# Mutating a minibinder against a MarR family regulator

The surface covered by the binder is mostly helical, running from a hydrophobic patch of methionine and leucine to a polar region rich in serine and charged side chains. It belongs to a DNA-binding MarR family transcriptional regulator from Sphingomonadaceae. The 79-residue minibinder meets it mainly through its second and third helices and the loop between them.

Target sequence: MMKEGKELSSLLGYQLQMFQLAAQSLAREALARHDISPARVTALLLIRANQGCTQTALGEVLSVNRSSAMKLVNYLEGRGFVKREAGADLRANALQLTAEGERMVDEFFAALKRADAKMQAALTPEEGEMLIALLAKARTGVE

Starting binder: MSLFERVKNLLKENYEKRKKVVDEIPNPSHRKLGKHIVNYFRVAYEYVEKSKEEDISDSELEEILQDIETMVFKHKLFQ

Predicted complex (target, then binder):
Amino acid sequence: MMKEGKELSSLLGYQLQMFQLAAQSLAREALARHDISPARVTALLLIRANQGCTQTALGEVLSVNRSSAMKLVNYLEGRGFVKREAGADLRANALQLTAEGERMVDEFFAALKRADAKMQAALTPEEGEMLIALLAKARTGVE
Amino acid sequence: MSLFERVKNLLKENYEKRKKVVDEIPNPSHRKLGKHIVNYFRVAYEYVEKSKEEDISDSELEEILQDIETMVFKHKLFQ
Repeated sequence: MMKEGKELSSLLGYQLQMFQLAAQSLAREALARHDISPARVTALLLIRANQGCTQTALGEVLSVNRSSAMKLVNYLEGRGFVKREAGADLRANALQLTAEGERMVDEFFAALKRADAKMQAALTPEEGEMLIALLAKARTGVE
Repeated sequence: MSLFERVKNLLKENYEKRKKVVDEIPNPSHRKLGKHIVNYFRVAYEYVEKSKEEDISDSELEEILQDIETMVFKHKLFQ
């Protein structure tokens, strides 16, 4: 049986890679009954946090090309979650959540929070909160 | 073969292959991770299978391909 060894186990990057595998599996499982992917829910949450953003801005944040951003927004619009409205610049469509989108995003977020709880099963609630806070803090130093 | 069909086939093939052996992994921590990997393949396959090809972007399919590669590599480390 292969061992990880103390050197690999001591690396933050390695621990993050291993933890991320479980996170992806759990997030997809939590959203499966809703027929939506974590990527699409991330997009909805970004739109809710940035009401009025353009499709281009969304694509840049998500690091996807123009065609993929267009497919993503068209899909969300087709599901009735997102609408396009004229922004301050009449040539740029502003993205807004619909009333149905707001309601469904609440359900998707709740599902992801439950998946998050499974990821933290070996942690106390205080340890889980600290982990999130420390990861968020660490990210600001890398930017 | 389209990227959509390739991803769908890889997910199914890896699910079926890994499911057969995951319960036999001796180390409990590795077995738990292996079960998450098998579960990923199942859930991702069901998602892609239910999707219309026109509705799923190449970027999303490429993300799944990257996940498959990572999951396959990690699974080999525990065998």

All structures and outcomes below express a model's prediction of the interface, and none is a laboratory measurement. Each round mutates the baseline, meaning the best design so far, and is judged against it.

## Round 1: S to A at position 57

Binder S57 lies in the loop between helices 2 and 3, against target S68 and K71. Per the model, binding moves upward with alanine here, and the mutation enters the baseline. A57 keeps the same partners, while binder E60 gains packing against target R40 and L72 and binder D55 leaves target Y75. The hydroxyl appears dispensable, and its removal may let the loop settle more favorably.

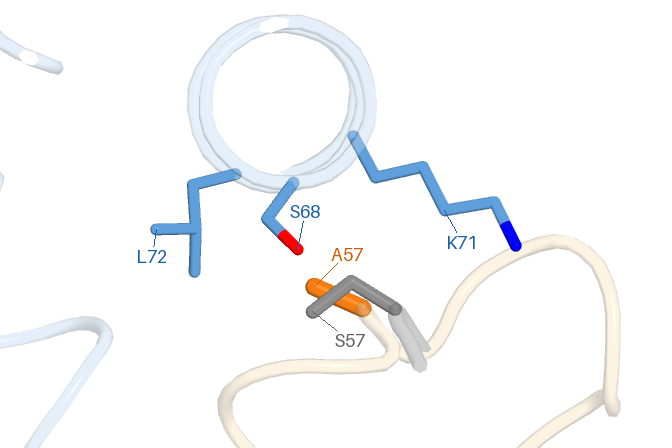
S to A at position 57, with the old side chain in gray, the new one in orange, and target S68, K71 and L72 in blue. The close-ups each come from a single predicted structure, whose polar contacts are dashed; the description keeps to bonds found in a majority of the models.

## Round 2: S to A at position 59

Binder S59, in helix 3, touches target V64 and hydrogen-bonds to target S68 through both side chain and backbone. In comparison to the baseline, the alanine variant shows essentially no change in predicted affinity and is not adopted. The packing and backbone bond survive, so the lost side-chain bond probably contributes little.

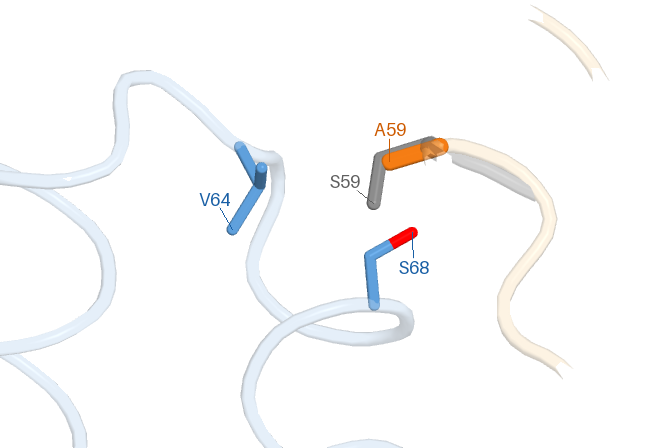
S to A at position 59, beside target V64 and S68.

## Round 3: I to G at position 64

Binder I64, in helix 3, rests against target R28. If the binder takes on glycine here, its engagement with the target will likely be severely impaired, so isoleucine stays. The model cannot place this variant reliably. Glycine removes the packing surface and favors helices poorly, and either effect could be responsible.

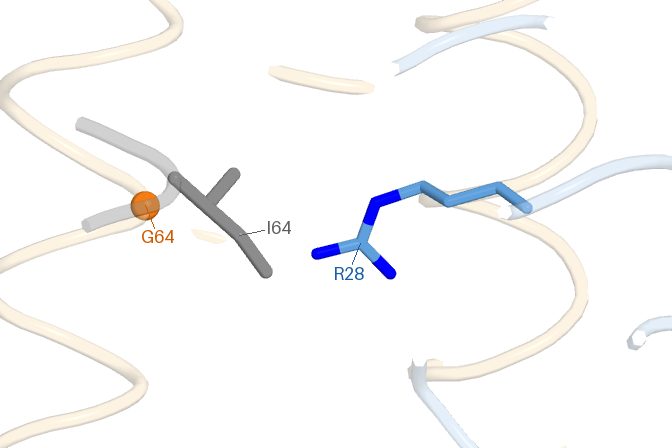
I to G at position 64, beside target R28.

## Round 4: N to L at position 39 and E to R at position 60

Binder N39, in helix 2, hydrogen-bonds to target S25 and E29. Binder E60, in helix 3, forms a salt bridge with target R40, hydrogen-bonds to S37 and packs against R40 and L72. According to the structural model, the two mutations greatly decrease binding, and both are discarded.

No dependable arrangement of the complex emerges. Leucine cannot make asparagine's side-chain bonds, and arginine would bring positive charge close to target R40, but this round cannot apportion the loss between them.

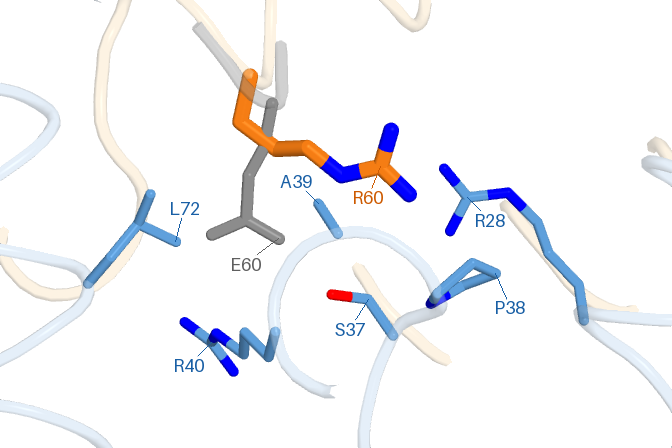
E to R at position 60, with the variant laid onto the earlier design's pose, among target R28, S37, P38, A39, R40 and L72.

## Round 5: A to G at position 57

Binder A57 contacts target S68 and K71 from the loop. Modelled binding moves downward with glycine, and alanine is retained. G57 only grazes these residues, and the shifts of round 1 reverse: binder E60 loses its packing against target R40 and L72, while binder D55 regains target Y75. Since alanine outperforms both serine and glycine, the site seems to suit a small nonpolar side chain.

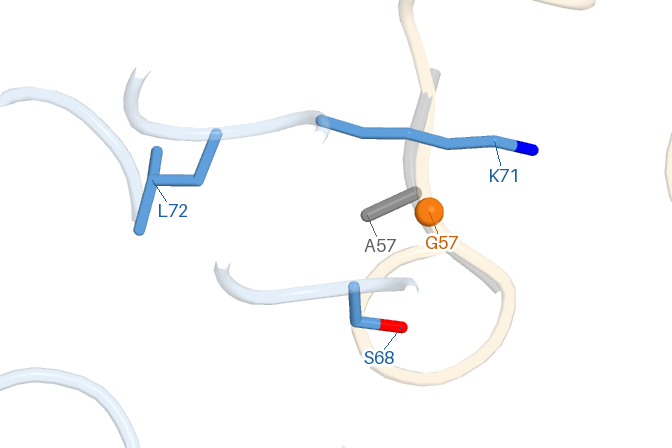
A to G at position 57, with target S68, K71 and L72.

## Round 6: Y to T at position 47

From helix 2, binder Y47 lies against target I36 and S37 and hydrogen-bonds to S37 and R40. Compared with the baseline, the threonine variant shows a loss of predicted affinity and is set aside. T47 makes no persistent target contact, although binder I56 gains a backbone hydrogen bond with target K71. Threonine also carries a hydroxyl, but is probably too short to reach tyrosine's partners.

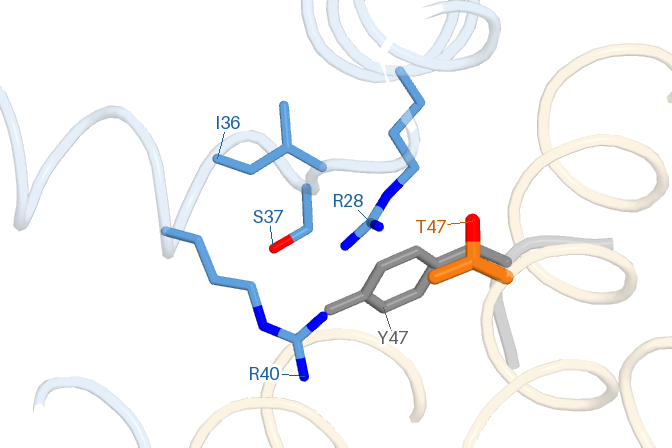
Y to T at position 47, with target R28, I36, S37 and R40.

## Round 7: I to Y at position 64

Tyrosine replaces binder I64, the helix 3 residue that leans on target R28. Engagement is expected to be badly impaired, and the baseline stands. The binder's position on the target becomes uncertain, possibly because the ring does not fit. Together with the glycine result, this suggests a space suited to an intermediate-sized side chain.

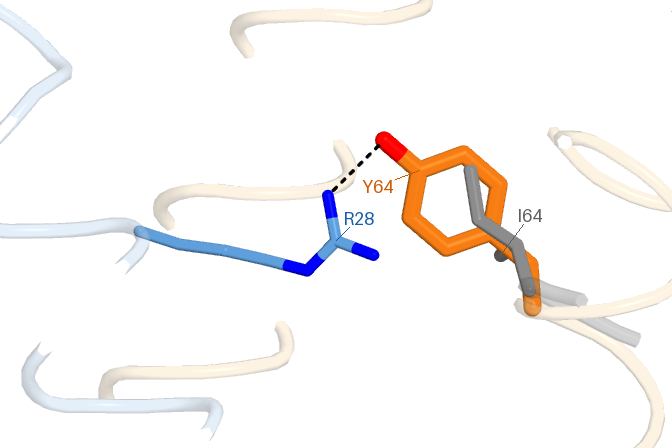
I to Y at position 64, beside target R28.

## Round 8: H to Y at position 36 and S to A at position 59

Binder H36, in helix 2, touches target A22 and L26 and has a backbone hydrogen bond with S25. Binder S59 still contacts target V64 and S68. According to the model, the pair increases binding, and both mutations are carried forward.

Y36 keeps histidine's contacts and adds packing against target S25, while A59 again gives up only its side-chain bond. Binder Y40 gains a hydrogen bond to target R28, and binder P26 leaves target M1. Because the position 59 mutation alone is neutral in round 2, the gain probably comes from Y36, whose larger ring may cover the target helix more fully.

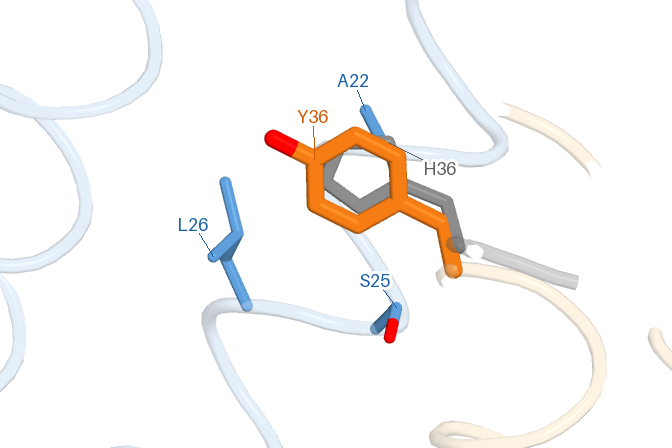
H to Y at position 36, with target A22, S25 and L26.

## Round 9: N to E at position 27

Binder N27, in the loop before helix 2, touches target M1. Per the model, binding with glutamate moves neither up nor down, so asparagine remains. E27 makes the same contact and gains no salt bridge, suggesting that the added charge has little to do here.

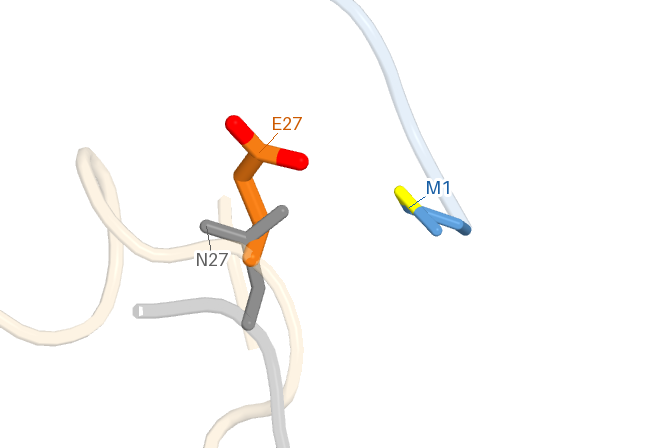
N to E at position 27, beside target M1.

## Round 10: E to Q at position 60

Binder E60 pairs with the charge of target R40, hydrogen-bonds to S37 and touches L72. Relative to the baseline, the glutamine variant shows a large loss of predicted affinity and is rejected. The model finds no trustworthy placement for it. Glutamine is nearly the same size as glutamate but neutral, which points to the negative charge as the important feature. Losing that charge could also account for round 4.

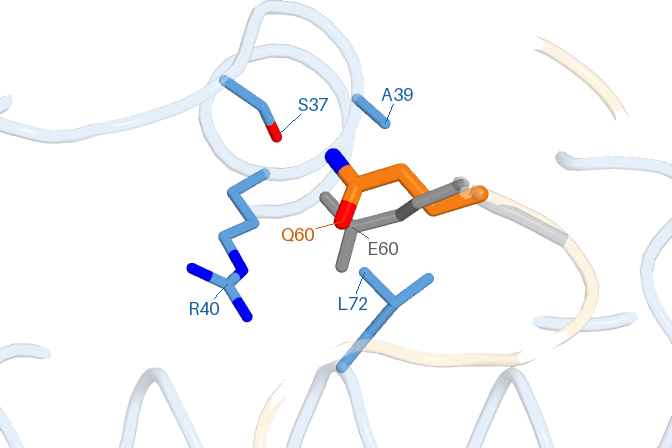
E to Q at position 60, with the variant laid onto the earlier design's pose, among target S37, A39, R40 and L72.

## Round 11: M to I at position 71

Binder M71, in helix 3, meets target L21 in the hydrophobic patch. If the binder takes on isoleucine, its engagement is predicted to be impaired, so methionine is kept.

I71 still reaches L21, but binder L33 no longer does. Binder Y36 loses its packing against target S25 and binder Y40 its bond to target R28, while binder R42 gains a salt bridge with target E29. Isoleucine branches near the backbone and may shift the helices where flexible methionine adapts.

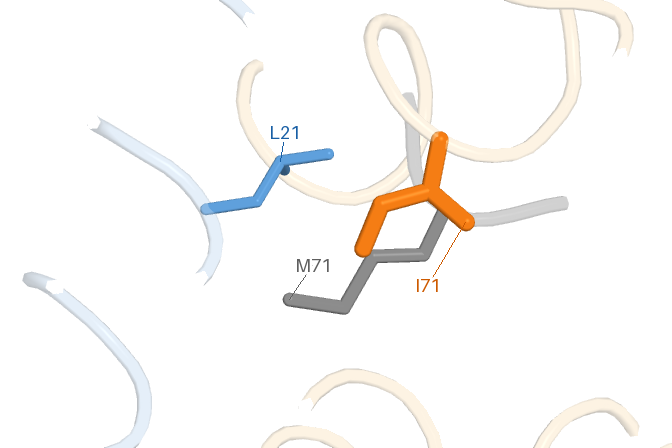
M to I at position 71, beside target L21.

## Round 12: E to Y at position 54

Binder E54 is a loop residue in marginal contact with target K71. In the structural model, tyrosine leaves binding essentially unaffected, and it is not retained. Y54 likewise only brushes K71. Binder P26 replaces N27 against target M1, and binder Y40 loses its bond to target R28. Position 54 seems too peripheral for either side chain to matter much.

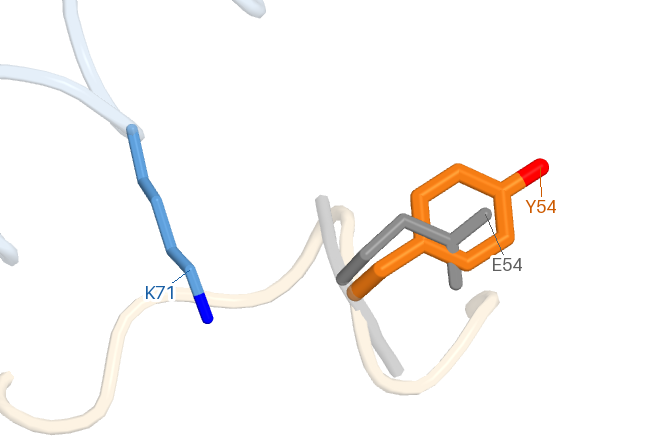
E to Y at position 54, beside target K71.

## Round 13: A to I at position 44

Binder A44, in helix 2, lies just within reach of target R28. Computed binding moves sharply downward with isoleucine, and alanine stays. The variant has no well-defined bound arrangement. The larger side chain may crowd R28 or the binder's own helices, so a faint contact need not imply room to grow.

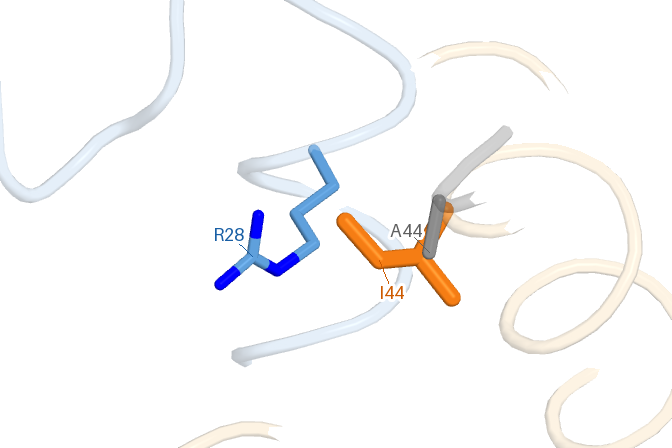
A to I at position 44, beside target R28.

## Round 14: H to F at position 75

Binder H75, in helix 3, has no consistent contact with the target. In comparison to the baseline, the phenylalanine variant shows a gain in predicted affinity and becomes the new baseline.

F75 makes no lasting contact either. Elsewhere, binder P26, D55 and K74 gain packing against target M1, Y75 and M18, respectively. Binder L33 and E60 lose packing against target L21 and R40, and binder Y40 loses its bond to target R28. These contacts do not clearly explain the gain, although better packing within the binder is one possibility.

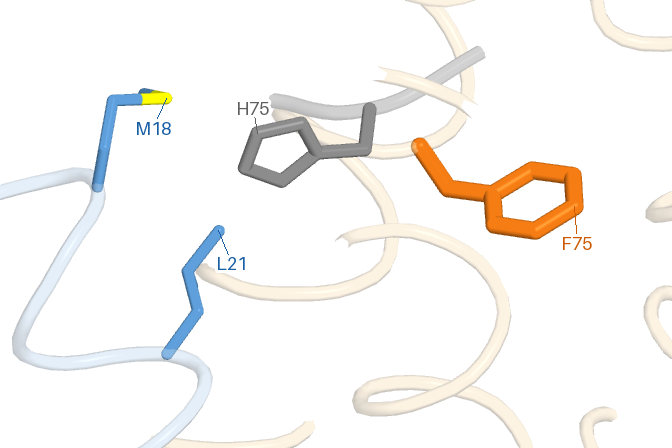
H to F at position 75, with target M18 and L21.

## Round 15: K to Y at position 74

Binder K74, in helix 3, lies across target Q17, M18 and L21 and hydrogen-bonds to Q17. With tyrosine in its place, engagement is expected to be enhanced, and the mutation joins the baseline. Y74 covers the same residues without the hydrogen bond. A broad aromatic ring probably suits this largely nonpolar patch better than a flexible, charged lysine.

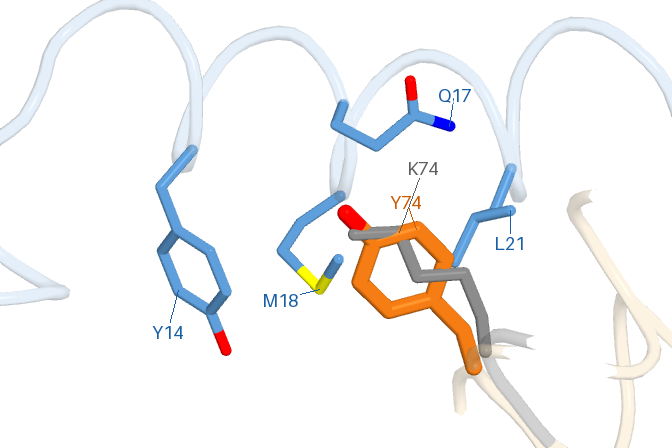
K to Y at position 74, with target Y14, Q17, M18 and L21.

## Round 16: Y to R at position 47

Arginine replaces binder Y47, which packs against target I36 and S37 and bonds to S37 and R40. According to the model, this strongly decreases binding, so tyrosine is retained.

R47 forms a salt bridge with target D35 but also sits near the like charge of target R28. In the binder's loop, D55 loses target R40 and Y75, and A57 loses target S68. Binder E60 gains a salt bridge to target R28, and binder D67 a hydrogen bond to target Q24. Repulsion and a disturbed loop may explain why the loss is larger than with threonine.

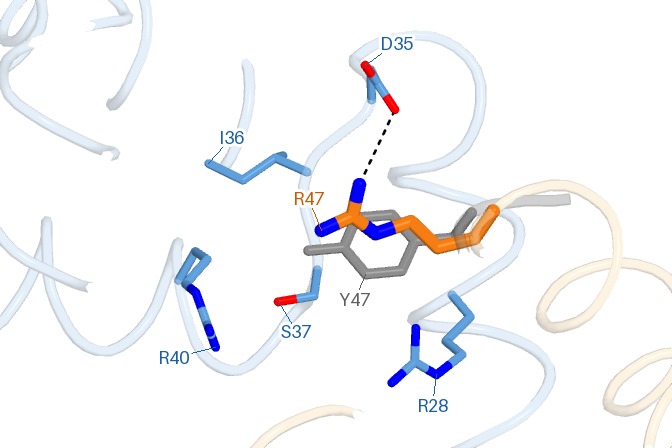
Y to R at position 47, with target R28, D35, I36, S37 and R40.

## Round 17: S to E at position 29 and I to V at position 56

Binder S29, in helix 2, has no stable target partner, and binder I56, in the loop, only skims target R40 and K71. Modelled binding after both mutations moves neither up nor down, and neither is kept. E29 finds no steady partner and V56 stays at the margin, consistent with a minor role for both side chains.

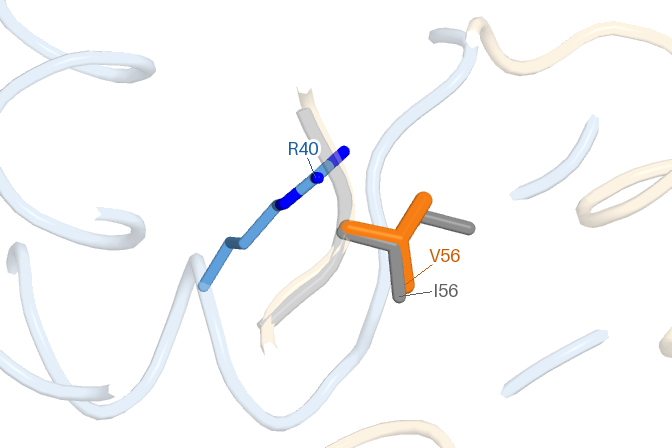
I to V at position 56, beside target R40.

## The resulting design

The best design overall is the baseline set in round 15. It carries H to Y at position 36, S to A at positions 57 and 59, K to Y at position 74 and H to F at position 75. Its predicted binding is far better than that of the starting binder, and its interface is modelled with confidence.

Final binder: MSLFERVKNLLKENYEKRKKVVDEIPNPSHRKLGKYIVNYFRVAYEYVEKSKEEDIADAELEEILQDIETMVFYFKLFQ

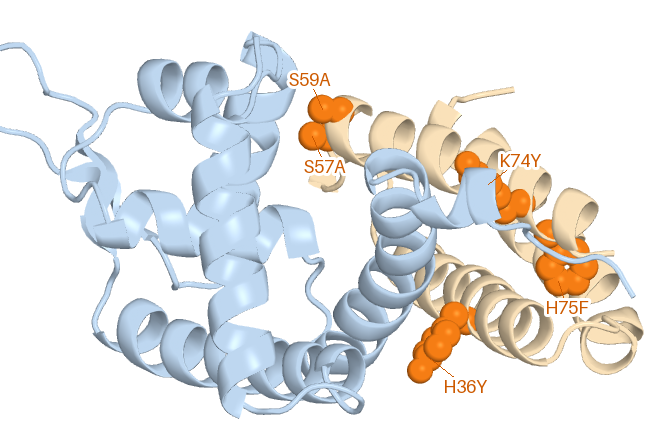
The whole final complex, with the target in pale blue, the binder in pale orange and the side chains that differ from the start as orange spheres.

## What the target wants from a binder

Along the target helix from Q17 to L26, the predictions favor broad, largely nonpolar coverage: tyrosine at binder position 74, probably tyrosine at 36, and methionine over isoleucine at 71. Phenylalanine is also favored at 75, apparently through an indirect effect.

Around target S37 and R40, they favor specific polar chemistry, with tyrosine at binder position 47 for reach and hydrogen bonding, and glutamate at 60 for its charge. Near target R28, size appears to govern, with isoleucine preferred at binder position 64 and alanine at 44. Alanine also suits binder position 57, against target S68 and K71. Binder positions 27, 29, 54, 56 and 59 tolerate the mutations tried.

The predictions argue against removing the negative charge at binder position 60, placing a short or positive side chain at 47, adding bulk at 44 or 64, and introducing glycine at 57 or 64.